User: The target is the plasmid replication, integration and excision activator from Bifidobacterium.

Target sequence: MEKQTLSFNRQQQPETLPLDPTRMKMIAFAVSPKYEFGGDGAERKQAVTKDGLPKWQIRAVLLPDDGGEGKVMTVNYVSADRPQASGRITFDSMRVRVWCMPERNSVGISIFGTGLRPLGSSQAADDDGAVEL

Starting minibinder: MDELEKKIKKLIRMFQQLQNLLFVLVFVPIDKNDKKLTRKYRRIKRFVPRLMIRMEKLMREIEKIIKKEKK

A model of the two together, with the target as the first chain:
Amino acid sequence: MEKQTLSFNRQQQPETLPLDPTRMKMIAFAVSPKYEFGGDGAERKQAVTKDGLPKWQIRAVLLPDDGGEGKVMTVNYVSADRPQASGRITFDSMRVRVWCMPERNSVGISIFGTGLRPLGSSQAADDDGAVEL
Amino acid sequence: MDELEKKIKKLIRMFQQLQNLLFVLVFVPIDKNDKKLTRKYRRIKRFVPRLMIRMEKLMREIEKIIKKEKK
Repeated sequence: MEKQTLSFNRQQQPETLPLDPTRMKMIAFAVSPKYEFGGDGAERKQAVTKDGLPKWQIRAVLLPDDGGEGKVMTVNYVSADRPQASGRITFDSMRVRVWCMPERNSVGISIFGTGLRPLGSSQAADDDGAVEL
Repeated sequence: MDELEKKIKKLIRMFQQLQNLLFVLVFVPIDKNDKKLTRKYRRIKRFVPRLMIRMEKLMREIEKIIKKEKK
């Protein structure tokens, strides 16, 4: 295994970089719990932070400015309650972790968001009244 | 046939990795005054050509197998 110019070494600290959410057009379509990796031989449990806060995955389509094809992205999110993510959204802050698995010679990313906010005025709260989530 | 399929799947995974790296390079806000961020950005940018070279080598291996199987 060769050394890389990035901090992609095995077991080294993951690099995180800020992302600019104001440059992203994100349309959320699903929220699911993030499960612990031990689901094969054990009851599936929602992953929690060290402080006990539940972890979630928000799935969204990232739309290009030119009207081309959207791409699905997954944003990791931490909150006590299931986040209400439907339709146009943004985040106060976003970061990306670039990670490496040297044994598999692979590179991937994980996207994180904090401060989820809906964008665009929807009267879904007024029209739907009660939220059944 | 099994070897060819393995190599094609590996190439697809490398292409996905390239797309992920390019996403990062597009959406990381570069601030000239943030030298630490700029250094991290450049390290990722330098990794892209390394990945492309590895993909090109793998494509040539696949072409060799295809040529043999045409017999």

All structures and outcomes here come from computational prediction, not measurement.

The first trial is R43M/I44F. Binder Arg43 and Ile44 both touch target Leu6, and the arginine hydrogen-bonds to target Ser7. Is this a gain-of-affinity change?

Reply: No, it reduces predicted affinity, and no reliable pose emerges. The lost hydrogen bond or the bulkier ring could be responsible.

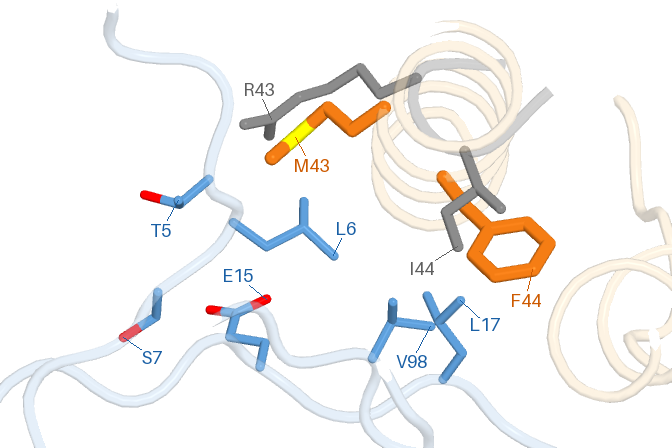
R43M/I44F near target Leu6 and Ser7, with old side chains gray, new ones orange and target residues blue. Only one of the repeated predictions is pictured each time, with dashes for its possible hydrogen bonds; some don't hold up in repeat predictions, and the text doesn't count them.

User: In V26Q/L37I/I44D, binder Val26 has a backbone hydrogen bond to target Arg23, Leu37 meets target Leu17 and Pro18, and Ile44 meets target Leu6. Evaluate this against the incumbent, still the starting design.

Reply: It probably underperforms by a wide margin, and its placement is uncertain. A charged aspartate beside a greasy leucine is one plausible cost.

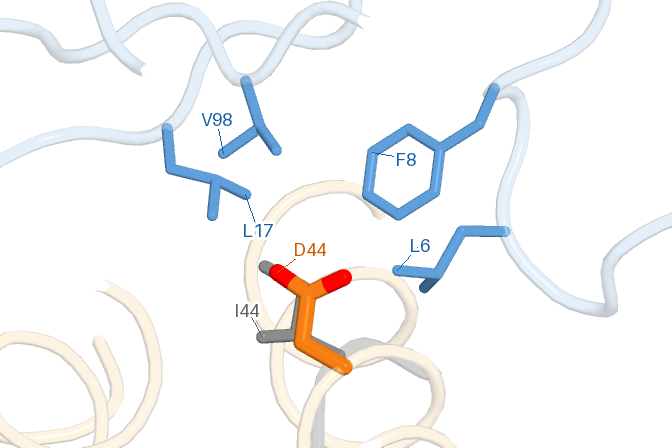
I44D with target Leu6, Leu17 and Val98.

User: L21W/F23V changes binder Leu21, against target Val107, and Phe23, nestled among target Leu19, Met24, Leu62, Ile109 and Ile111. Is binding diminished?

Reply: Yes, predicted binding falls sharply, with no dependable pose. Tryptophan may crowd its site, while valine may be too short to reach across the hydrophobic patch.

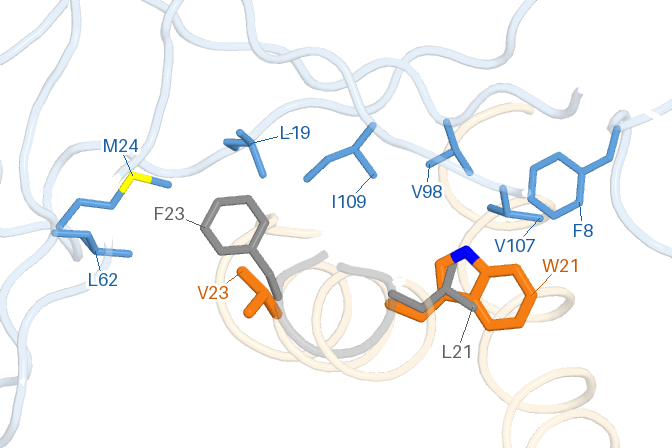
L21W/F23V with target Met24, Leu62 and Val107.

User: In N20Q/L21Y/R46Q, binder Asn20 touches target Ile109, Leu21 touches target Val107, and Arg46 has no consistent partner. True or false: the variant would outperform the incumbent.

Reply: False, it is expected to underperform badly, and its contacts are unresolved. Both variants with a large aromatic at position 21 suffer, suggesting limited room, though neither isolates that swap.

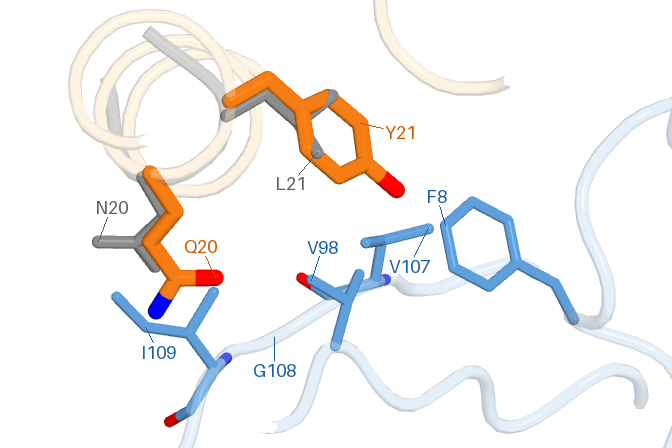
N20Q/L21Y with target Val107 and Ile109.

User: N20S/F27E/K40R alters binder Asn20 again, Lys40, which lies on target Leu17, and Phe27, which contacts target Arg23, Met24 and Leu62 and pairs backbones with target Asp20. Does affinity rise?

Reply: No, modelled affinity drops steeply, leaving no clear arrangement. Glutamate probably cannot replace the ring's broad nonpolar surface, even with an arginine nearby.

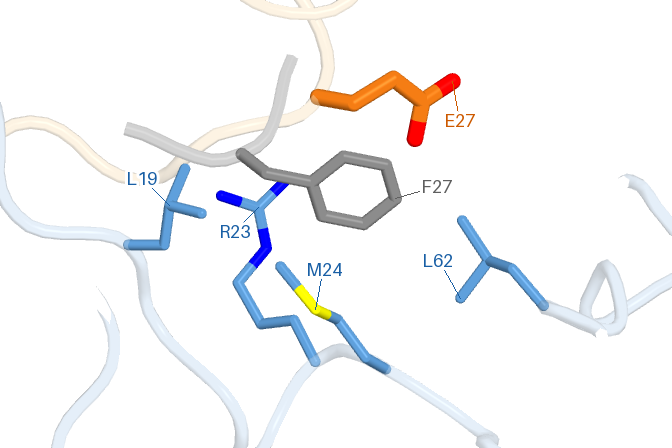
F27E with target Arg23, Met24 and Leu62.

User: N20Y/K40Q/R50K replaces binder Asn20 and Lys40, on target Ile109 and Leu17 respectively, and Arg50, which grazes target Lys3 through Thr5. How does it compare?

Reply: It probably underperforms the incumbent. Tyrosine may be too bulky at position 20, but without a trustworthy pose the cause stays open.

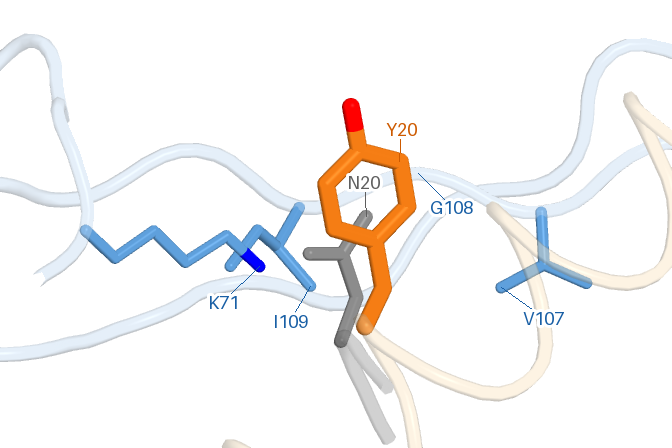
N20Y with target Lys71 and Ile109.

User: L37Q/R43N/F47N changes binder Leu37, on target Leu17 and Pro18, Arg43, on target Leu6 and Ser7, and Phe47, on target Gln4, Leu6 and Val107. Is binding weakened?

Reply: Yes, greatly in the prediction, which cannot place the binder securely. Polar amides probably cover these largely nonpolar spots poorly.

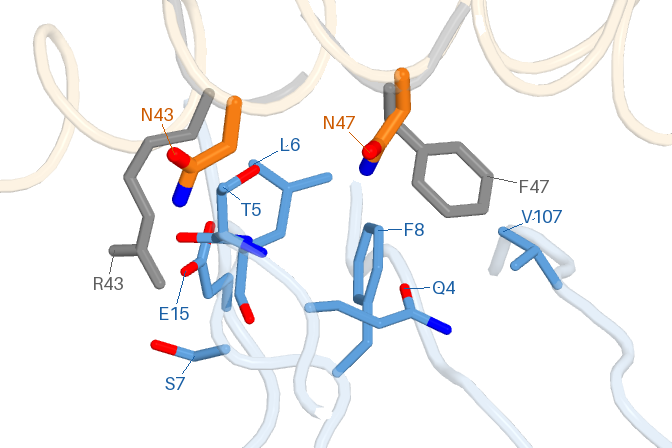
R43N/F47N with target Leu6, Ser7 and Val107.

User: F23Y/P29A alters binder Phe23 in its hydrophobic patch and Pro29, a loop residue against target Pro18 and Leu19. True or false: this would beat the incumbent.

Reply: False, it is predicted to fall far behind, with no settled pose. Burying a hydroxyl could be costly, as could loosening the loop by removing proline.

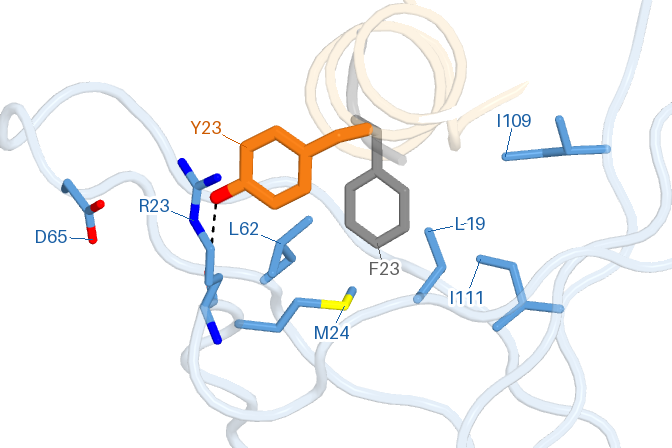
F23Y with target Leu19, Met24 and Leu62.

User: K40L/F47N/R50Q revisits the binder's second helix: Lys40 on target Leu17, Phe47 on target Gln4, Leu6 and Val107, and the marginal Arg50. Is affinity gained?

Reply: No, computed affinity declines, and the geometry is unreliable. F47N again accompanies a loss, so position 47 may need a hydrophobic side chain.

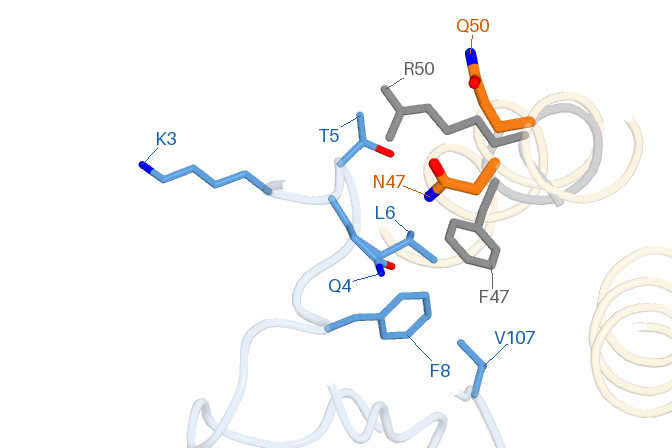
F47N/R50Q with target Gln4, Leu6 and Val107.

User: V26E/P29L/F47M changes binder Val26, backbone-bonded to target Arg23, Pro29, on target Pro18 and Leu19, and the same Phe47. Evaluate it against the incumbent.

Reply: It probably outperforms it by far, and becomes the incumbent. Binder Glu26 keeps the backbone bond and adds a salt bridge to target Arg23. Leu29 forms a backbone hydrogen bond with target Pro18 and touches target Asp20, while Met47 rests on target Cys100. Charge pairing and a flexible hydrophobic side chain plausibly help, but no single swap can take the credit.

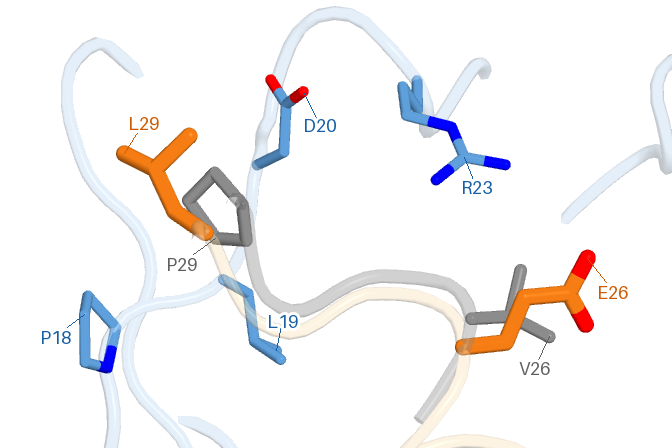
V26E/P29L with target Pro18, Asp20 and Arg23.

User: F27G/M47H replaces binder Phe27, lying on target Arg23 and Met24, and Met47, on target Cys100. Is binding diminished?

Reply: Yes, modelled binding is much weaker, with no credible pose. Glycine removes the ring and may loosen the backbone that bonds to target Asp20, while histidine makes position 47 more polar.

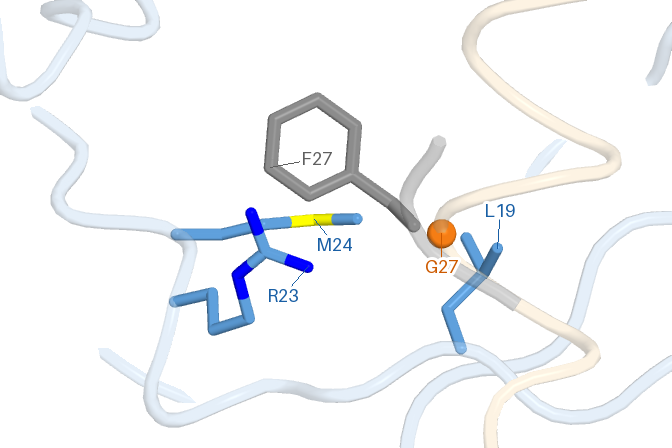
F27G with target Arg23 and Met24.

User: F27L/Y41F changes that same binder phenylalanine and Tyr41, which only brushes target Leu17. True or false: it would outperform the incumbent.

Reply: False, it is expected to do far worse, and its position is unclear. Hydrophobicity alone may not suffice at position 27, although losing the tyrosine hydroxyl could also matter.

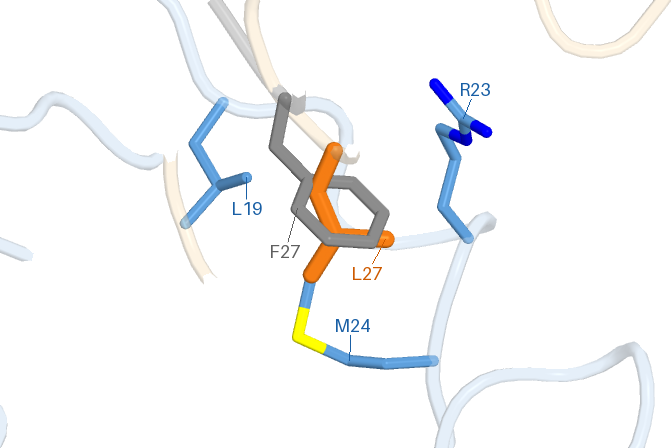
F27L with target Leu19, Arg23 and Met24.

User: F27A/V28E/K40I alters binder Phe27 again, Val28, on target Leu17, and Lys40, which now touches target Glu15 and Leu17 and hydrogen-bonds to the target's Thr16 backbone. Does affinity improve?

Reply: No, predicted affinity plunges, and no firm pose remains. Losing the ring, putting charge beside leucine and removing lysine's hydrogen bond could each contribute.

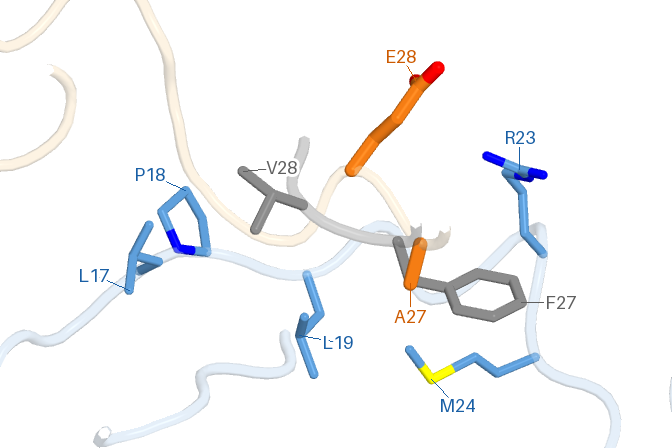
F27A/V28E with target Leu17, Arg23 and Met24.

User: F23K/I44R replaces binder Phe23, now on target Met24, Met73 and Ile111, and Ile44, now on target Leu17 and Val98. How does it measure up?

Reply: It probably underperforms the incumbent. In a shifted pose, binder Lys23 touches target Leu62 and Arg44 keeps the isoleucine's partners, but the salt bridge to target Arg23 disappears. The long carbon stems of these charged residues may only partly imitate hydrophobic side chains.

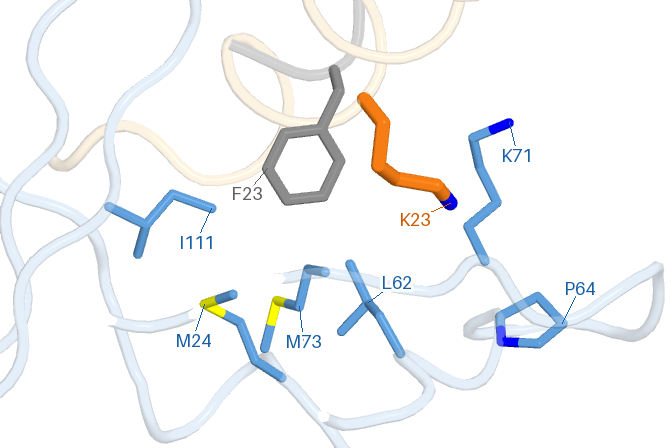
F23K with target Met24, Leu62 and Met73.

User: In Q17A/V28I/R43K, binder Gln17 skims target Asn105 through Val107, Val28 meets target Leu17, and Arg43 forms a salt bridge with target Glu15. Is binding reduced?

Reply: No, predicted binding is about the same, so the incumbent stays. Binder Ile28 adds target Val96, Lys43 loses the bridge, and Ala17 remains peripheral. The pose moves, letting binder Asn20 hydrogen-bond to target Lys71. Gains and losses may cancel.

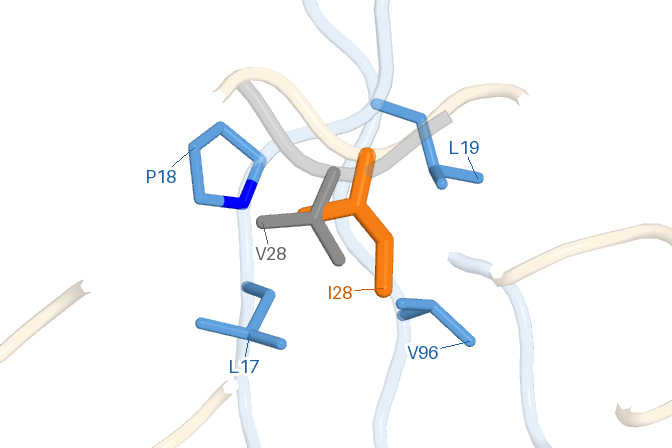
V28I with target Leu17 and Val96.

User: E26D/L29P changes binder Glu26, paired with target Arg23, and Leu29, on target Pro18 and Asp20. True or false: this would surpass the incumbent.

Reply: True, it is predicted to bind better, and both swaps carry forward. Binder Asp26 keeps the salt bridge and backbone bond. Pro29 cannot donate leucine's backbone hydrogen bond but lies against target Pro18, Leu19 and Asp20. Binder Asn20 gains a hydrogen bond to target Lys71, and Val24 reaches target Ile109. A stiffer loop or shorter acid may improve seating, and the earlier gain apparently need not depend on leucine.

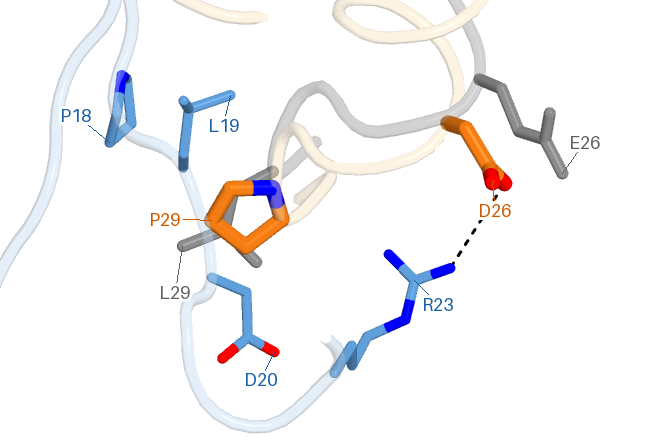
E26D/L29P with target Pro18, Leu19 and Arg23.

User: F27L/P29N/I53K replaces that restored proline, binder Phe27, on target Arg23, Met24 and Leu62, and Ile53, which lacks a regular target partner. Is this an affinity gain?

Reply: No, computed affinity decreases. Binder Leu27 keeps its backbone bond but misses target Leu62. Asn29 bonds to the target's Pro18 backbone but leaves target Leu19, and binder Phe23 loses target Leu19 and Met24. Thinner nonpolar packing probably outweighs the added bond.

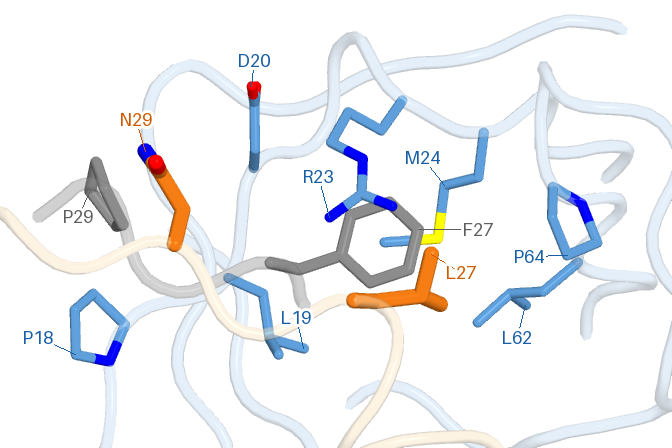
F27L/P29N with target Pro18, Met24 and Leu62.

User: L21A/L37V shortens binder Leu21, on target Val107, and Leu37, on target Leu17 and Pro18. Evaluate its effect.

Reply: It probably underperforms the incumbent severely. Binder Ala21 and Val37 scarcely reach target Val107 and Leu17, the pose shifts, and the hydrogen bond to target Lys71 breaks. Leucine's length seems necessary at one or both sites.

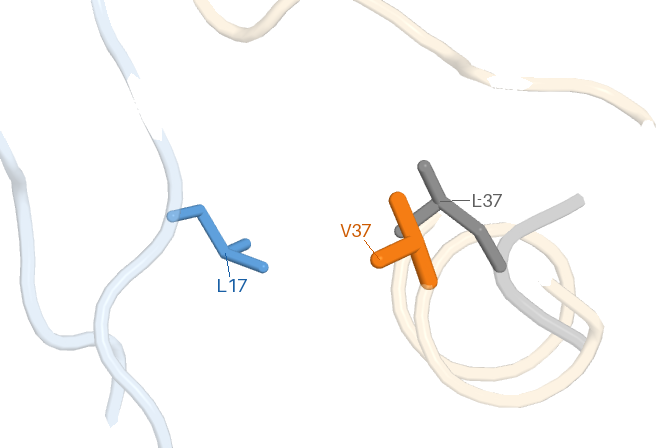
L37V with target Leu17.

User: In L11Y/Q19S/V24I, binder Leu11 and Gln19 make no lasting target contact, while Val24 sits against target Val96, Val98 and Ile109. Is binding diminished?

Reply: No, predicted binding is enhanced, making this the incumbent. Binder Ile24 meets target Leu19, Val96, Ile109 and Ile111, Ser19 hydrogen-bonds to target Lys71, and Tyr11 finds no steady partner. The pose adjusts, bringing binder Lys10 and Met14 onto target Asn105. Fuller hydrophobic packing and the new bond may both help, though their effects are not separated.

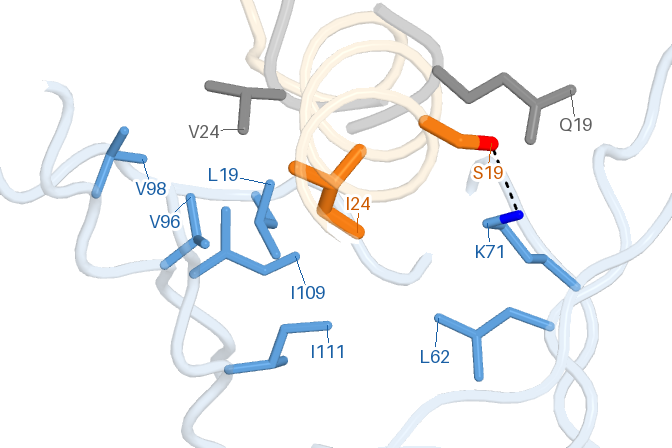
Q19S/V24I with target Lys71, Val96 and Ile109.

User: Which design is best overall?

Reply: The incumbent, carrying L11Y/Q19S/V24I/V26D/F47M relative to the start, which it is predicted to outperform by far.

Final sequence: MDELEKKIKKYIRMFQQLSNLLFILDFVPIDKNDKKLTRKYRRIKRMVPRLMIRMEKLMREIEKIIKKEKK

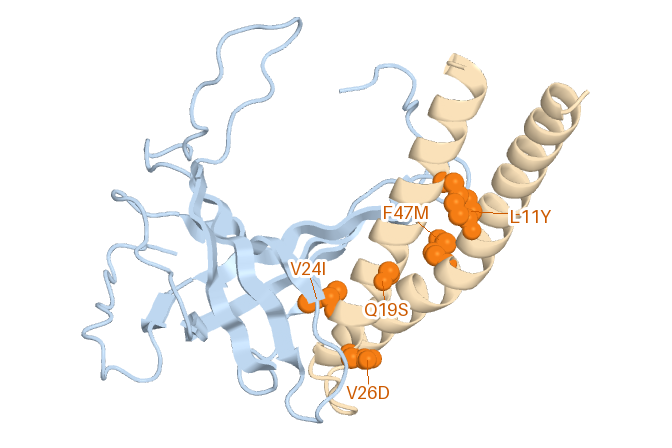
The final complex, with the target pale blue, the binder pale orange and side chains that differ from the start as orange spheres.

User: What does this target want from a binder?

Reply: The predictions favor a hydrophobic face on the binder's first helix: Leu21 against target Val98 and Ile109, Phe23 by target Leu62 and Met73, Ile24 among target Leu19, Val96 and Ile111, and Phe27 on target Arg23 and Met24. Compact polar residues suit the edges, with binder Ser19 and Asn20 near target Lys71 and Asp26 near target Arg23.

In the loop, they favor a branched nonpolar residue at 28 and proline at 29, following target Leu17 through Asp20. On the second helix, they favor nonpolar Leu37, Ile44 and Met47 against target Pro18, Val98 and Cys100 respectively, with binder Lys40 bonding to the target's Thr16 backbone and Arg43 and Arg50 pairing with target Glu15 and Glu103.

Because the swaps come in groups, each preference is an inference. The predictions disfavor replacing either binder phenylalanine at 23 or 27, making position 21 tiny or aromatic, and putting charged or polar groups into the hydrophobic face.